# Variants of a nanobody against the flagellar brake protein YcgR

The target is the flagellar brake protein YcgR from Thauera aminoaromatica.

Target sequence: MAELSTPSPASPAPLDGGRGDELEKFTLRGARQILQLLQDLITHRGLITAHTGGGHSFMTAVLKVDEERGRVVLDPSPDPQANRRALAAPRLTCVTQLDGIRIQFPLVGLGEGQDKGRPALFAPLPAEMLRLQRREFYRLQVPLAHELSCLLKAEDLARKPVEVSARVIDIGAGGVAVVVPTGAAEFVIGGTLPACRLALPDGEPIELDLEVRNLNRQTQRNGTEQLRVGLRFAALPRAADTRIQRYIFKTERALNAKARGGL

Starting nanobody, numbered sequentially along the chain: DVQLVESGGGLVQAGGSLRLSCAASGWTFSSQAMYWGRQAPGKGREWVSGISSSWGSEAYASSVKGRFTISRDNAKNTLYLQMNNLKPEDTALYYCAKQDYDLGYFSYWGQGTQVTVSS

Here is the predicted structure of the unmutated complex.
């Protein structure tokens, strides 16, 4: 009998996303692709959130790639405790964005050392990187002045119905992302929120069913923690789709005109 | 710290039933949503089902809806998957996972338990 492979205790699960089959198409495993993506992060000076487990994280950056030794060089934290947690962790899960695309990759075997006489963290190149570009979901970032909202019909921890007015932060043909206060309701990925109401500026709110696709913590400028909820339109009537597309187009044109005139 | 141990897998004929269990430790079990996933040979990981922290809201993949039932016992720190009317395409390594808002819902998983459905 073949034995099953046993992962190390406390290893983080595979990368974020919906269905596993779809995550594979966003996963880069080629050495050249990985090197190029790391170099792009260096060139764009991308800030990375490195998660060490137990709810702890620190901010870092890729300083360089040492191709000959097969290593990445990371900026250490100014907080010595964060560095100690990182060095003790069995893996470091790095999360960042490049041009609005979520990038996520594991680092194992983190070590401490110096780079040109300055303290640095070192790890072998990751064996894979997730570059989560979902081509069907152009997302308009909703201007704050528009105050777009979506009334969510959800449940609290005791299975009691609650209505949560959530601010829409982006909108596309396939769905919206909203923010809600932490604890306002419980959401489960894959869950359906029936009869929600999306408020657009040009008429009555649209009644629609939403499916929860992703859930991520988001900290606001004032330090308030909120939950970012990615929602898919389960079924979208043609008239509602037309109104959404019209809103997106009009807003994009207005933003583009403002950018040209205000530069 | 986080440990997840799946059990209850086995070999079963098509149309049969199995009940999977997931024993959890290392956090406050009742404070987090939990999930079942599976991985068939040669395929990526697939979301199967999810349940809210207090067994109120359940979600299922379309391929298993009506056949599988997720449940949890917060007093025993245990997650369950009742699988009925099993089909050969349900053959996979089944694993549980906990919700994590920073790393995604599959932030931690166990070794898994093998389910094999013969035709």

Everything said here about structures and binding comes from computational prediction, and none of it has been measured.

## Q32→W

The first mutant puts tryptophan in place of the binder's Q32, a CDR1 residue with no steady contact to the target. It is expected to be a much weaker binder than the starting design, which remains the incumbent. No reliable arrangement of the complex emerges, so contacts cannot explain the loss, though the indole ring may be too large for this position.

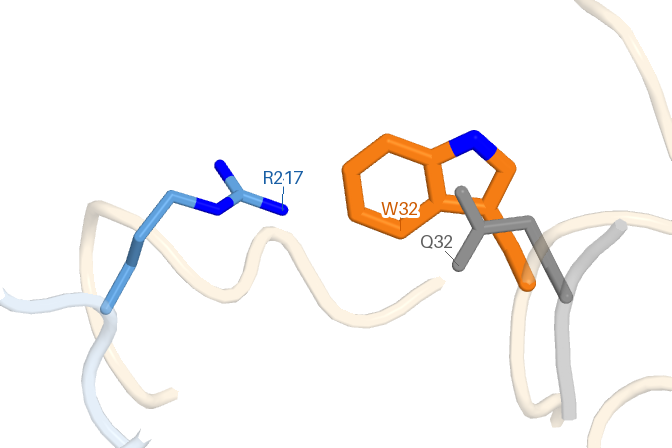
Q32→W and target R217, with the old side chain in gray, the new one in orange and the target in blue. Here and below, any dashes link polar atoms that lie close in one sampled model; only those that persist from model to model count as bonds in the text.

## S53→N

In CDR2, the binder's S53 hydrogen-bonds to target E186 through both its backbone and its side chain. Changing it to asparagine is predicted to weaken binding, and serine stays. The mutant cannot be placed on the target with confidence. Asparagine can also donate hydrogen bonds, but its longer reach may spoil a geometry that suits the short hydroxyl side chain.

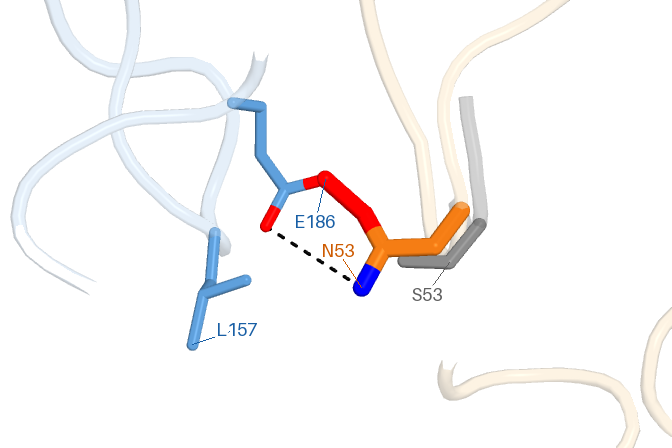
S53→N, shown with target L157 and E186.

## Q32→Y

This mutant returns to the binder's Q32, which has no lasting partner on the target, and substitutes tyrosine. The result is a predicted gain, and it becomes the incumbent.

Y32 only grazes target R217, but the binder shifts. Its W47 now rests against target R19, and its S52 and S54 hydrogen-bond to target E186, while its S57 loses a bond to target E155. The benefit therefore seems indirect: a single aromatic ring may settle the loops where tryptophan's fused rings do not fit.

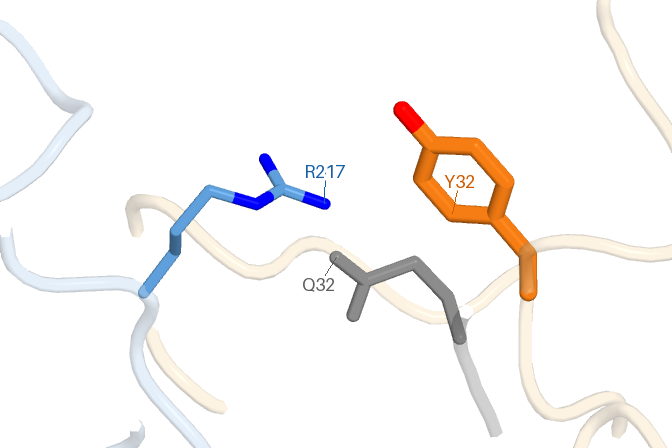
Q32→Y, shown with target R217.

## W27→A/A59→R

Alanine replaces the binder's W27, a CDR1 residue without steady target contact, and arginine replaces its A59, which lies against target G190. Together they bring a large predicted loss, and neither is kept. The modelled complex is too uncertain to read. Arginine may crowd the close approach to G190, or removing the aromatic ring may destabilize CDR1, and this mutant cannot separate those possibilities.

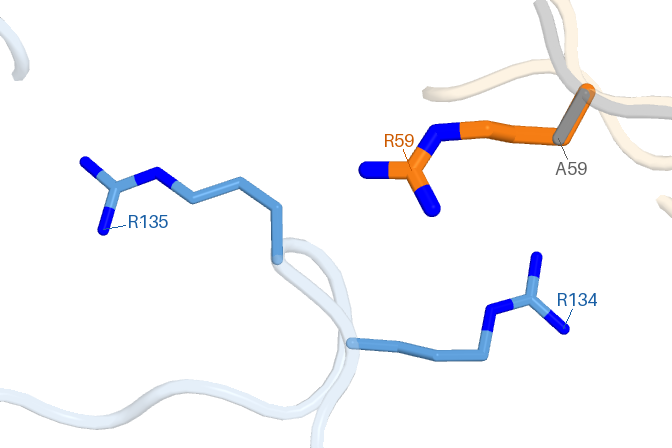
A59→R with target R134 and R135, the old binder laid onto the new pose.

## W27→F/Y101→D

Here the binder's W27, still without a target partner, becomes phenylalanine, and its Y101 becomes aspartate. Y101, in CDR3, nestles against target L215, R217 and L227 and shares a backbone hydrogen bond with R217. The pair is predicted to weaken binding greatly, so the incumbent stands.

No dependable pose results. Replacing a broad ring with a short charged group beside leucines is the likelier cause, although the two changes are not tested apart here.

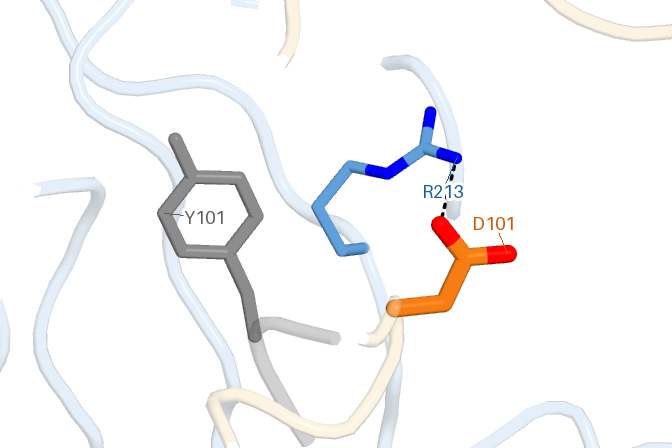
Y101→D with target R213, the old binder superimposed on the new pose.

## S57→V

The binder's S57, in CDR2, brushes target E186 and V188. With valine there, the mutant is expected to be a far weaker binder and is set aside.

V57 makes only glancing contact with target E155, E186 and V188. In the shifted pose, binder R45 picks up target S8 and P9, but binder W47 leaves target R19, and binder S52 and S54 lose their hydrogen bonds to E186. A branched, nonpolar side chain plausibly disturbs how this loop meets the acidic patch.

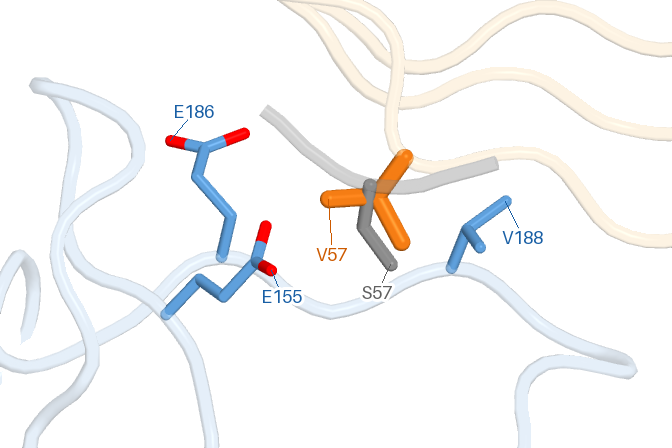
S57→V, shown with target E155, E186 and V188.

## G50→N

Asparagine adds a side chain at the binder's G50, a CDR2 residue in faint contact with target V188. The predicted loss is large, and glycine is retained. With no trustworthy pose the reason is uncertain, but there may be too little room here for an amide side chain.

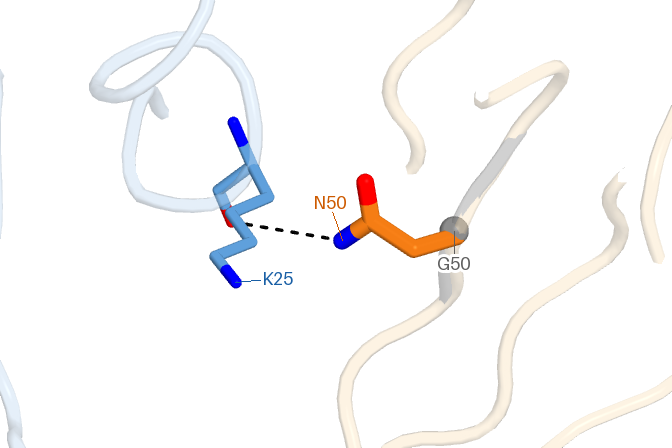
G50→N with target K25, the old binder laid onto the new pose.

## S53→D

This change puts aspartate at the binder's S53, which in the incumbent only skims target E186. It is predicted to weaken binding sharply and is dropped. The complex has no well-defined arrangement. Both asparagine and aspartate fare worse than serine, suggesting a limit on size or shape, and aspartate may add repulsion from E186.

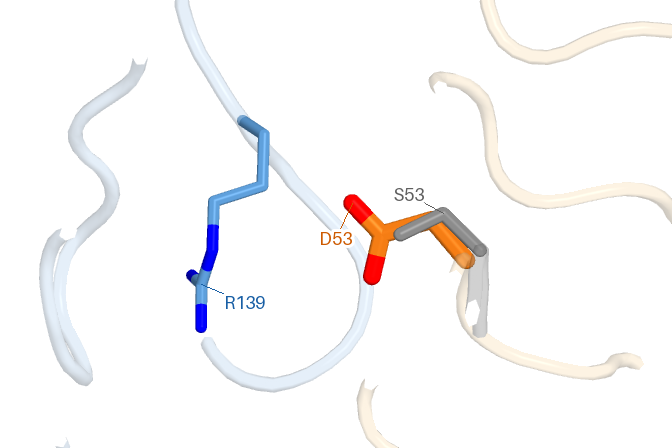
S53→D with target R139, the old binder superimposed on the new pose.

## W27→F/S54→G

Phenylalanine again replaces the binder's W27, which has no steady target contact, while glycine replaces its S54, which hydrogen-bonds to target E186. This mutant is expected to be a stronger binder, and both changes pass into the incumbent.

F27 likewise finds no steady partner, and G54 lightly touches target L157. As the pose moves, binder S57 regains its bond to target E155, binder S52 loses its hold on E186, and binder Y105 leaves target D16. These contacts do not clearly explain the gain. Glycine may ease the CDR2 turn, or phenylalanine may fit better within CDR1, and neither can take the credit alone.

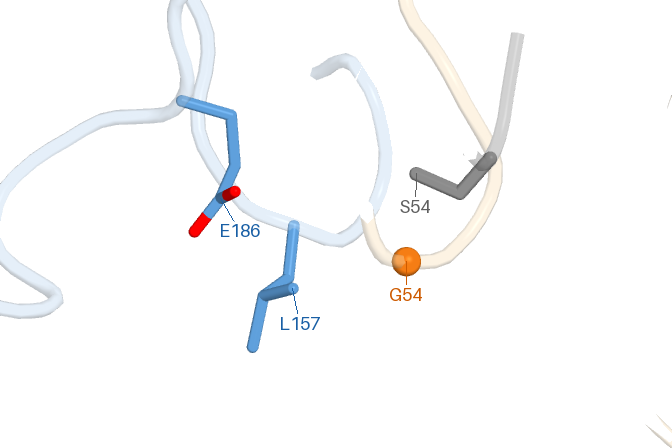
S54→G, shown with target L157 and E186.

## I51→S

Serine takes the place of the binder's I51, a CDR2 residue in marginal contact with target V188. A large predicted loss follows, leaving the incumbent unchanged. The mutant has no credible pose. Isoleucine here commonly points into a nanobody's own core, so a small polar residue may deprive the loop of support.

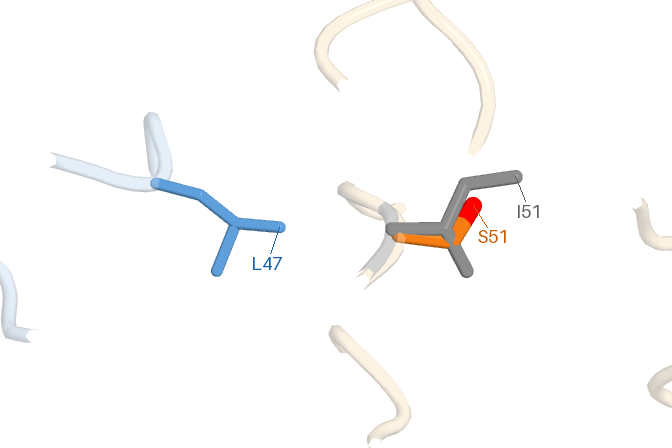
I51→S with target L47, the old binder laid onto the new pose.

## Y101→D

Aspartate now replaces the binder's Y101 with no accompanying change, removing the ring that lies across target L215, R217 and L227. Binding is predicted to weaken greatly, and tyrosine stays. Again the complex cannot be modelled with confidence, but this time the loss belongs to position 101 alone. The patch appears to need a broad packing surface, for which a possible attraction to R217 is no substitute.

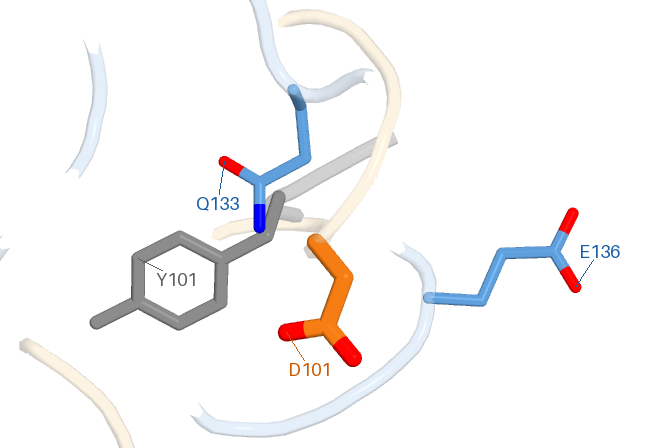
Y101→D with target Q133 and E136, the old binder superimposed on the new pose.

## W55→G/D102→E

The binder's W55, in CDR2, becomes glycine, and its D102, in CDR3, becomes glutamate. Both old residues hydrogen-bond through their backbones, W55 to target L157 and D102 to target N216. The combination is predicted to strengthen binding and becomes the incumbent.

E102 keeps the bond to N216, while the backbone of G55 bonds to target R159 and E186. In the adjusted pose, binder S52 and G54 also gain hydrogen bonds to E186, although binder S53 loses its own. A more flexible CDR2 may wrap that carboxylate more closely, but a contribution from the longer acid at 102 cannot be excluded.

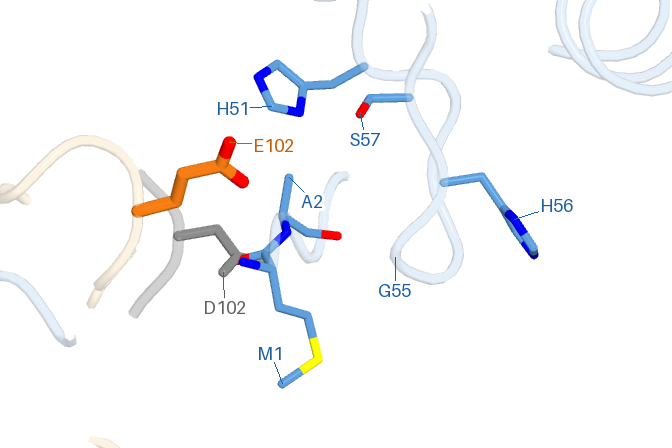
D102→E, shown with target M1, A2, H51, G55, H56 and S57.

## I51→V/G56→R

Valine shortens the binder's I51, which just reaches target V188, and arginine replaces its G56, whose backbone bonds to target E186. The outcome is a predicted loss, and neither change is carried forward.

V51 still grazes V188. R56 keeps the E186 bond, adds one to the backbone of target L157 and lies against target L157, R159 and E186, bringing its positive charge close to that of R159. The pose shifts, and although binder D1 and R45 gain hydrogen bonds, R159 loses its bond to binder G55 and its salt bridge with binder E58. Charge repulsion is a reasonable explanation, though the smaller residue at 51 may share the blame.

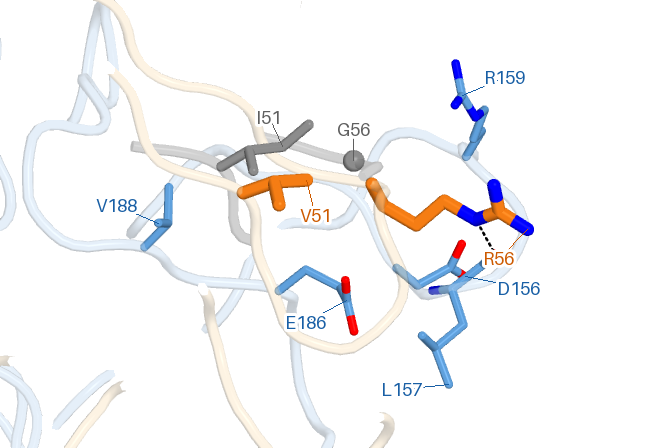
I51→V/G56→R, shown with target D156, L157, R159, E186 and V188.

## E58→K/G104→L

Lysine reverses the charge of the binder's E58, the salt-bridge partner of target R159. Leucine replaces its G104, a CDR3 residue bonded backbone to backbone with target L215. The mutant is expected to be a much weaker binder, so the incumbent holds.

K58 merely brushes target V188. L104 leaves L215, lies against target R102 and L130, and bonds through its backbone to target Q104. The displaced binder gains contacts with target P12 and P14, but loses those of its S31, W47 and G55 with target R217, R19 and R159, respectively. Both the broken charge pair and the added bulk could contribute.

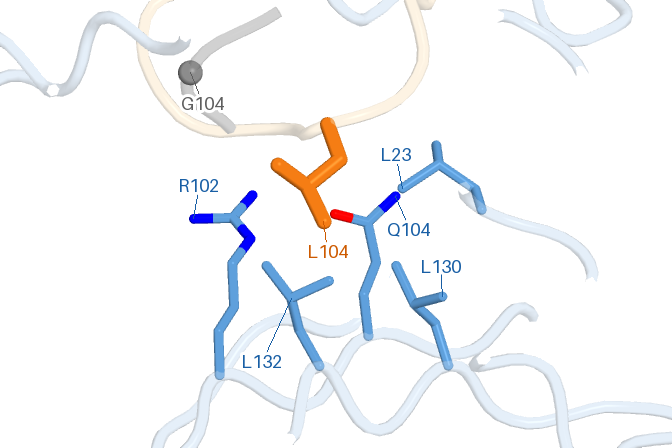
G104→L with target L23, R102, Q104, L130 and L132, the old binder laid onto the new pose.

## W27→F/Q32→Y/S54→G/W55→G/D102→E

The best design of the series carries these five changes and is expected to be a far stronger binder than the start, with a confidently predicted interface.

Final sequence: DVQLVESGGGLVQAGGSLRLSCAASGFTFSSYAMYWGRQAPGKGREWVSGISSGGGSEAYASSVKGRFTISRDNAKNTLYLQMNNLKPEDTALYYCAKQDYELGYFSYWGQGTQVTVSS

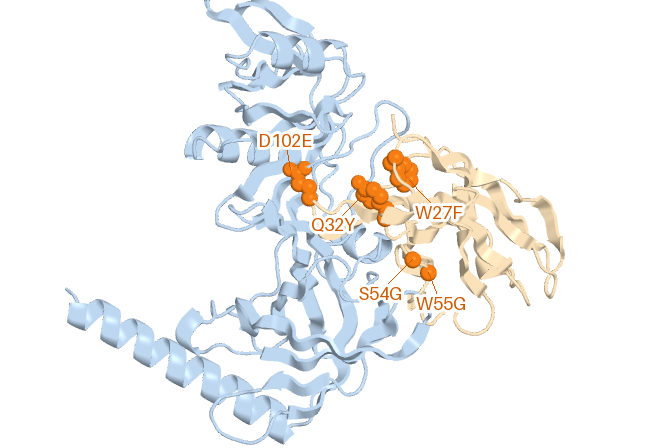
The whole final complex, with the target in pale blue, the binder in pale orange and the side chains that differ from the start as orange spheres.

Against YcgR, the predictions favor a binder that presents aromatic side chains to the target's nonpolar patches. Binder Y101 covers target L215, R217 and L227, with backbone hydrogen bonds from binder S31, Y101, E102 and G104 securing the strand from L215 to R217. Binder Y35, W47 and F106, with the small A59, meet the target loop from V188 to G190, while binder L103 rests on target V95 and binder Y105 on target L15 and L132. Of these packing residues, only Y101 is tested alone. At position 32, tyrosine is preferred to glutamine or tryptophan despite little direct contact.

Around target E186 and R159, the predictions favor a CDR2 of small residues, with serine or glycine from 52 to 57 offering hydroxyl and backbone hydrogen bonds, and an acidic E58 to pair with R159. Glycine at 50 and a hydrophobic isoleucine at 51 are also preferred. The predictions disfavor aspartate at 101, asparagine or aspartate at 53, and valine at 57. With less certainty, because the changes come in pairs, they also argue against positive charge at 56, 58 or 59 and against bulk at 104.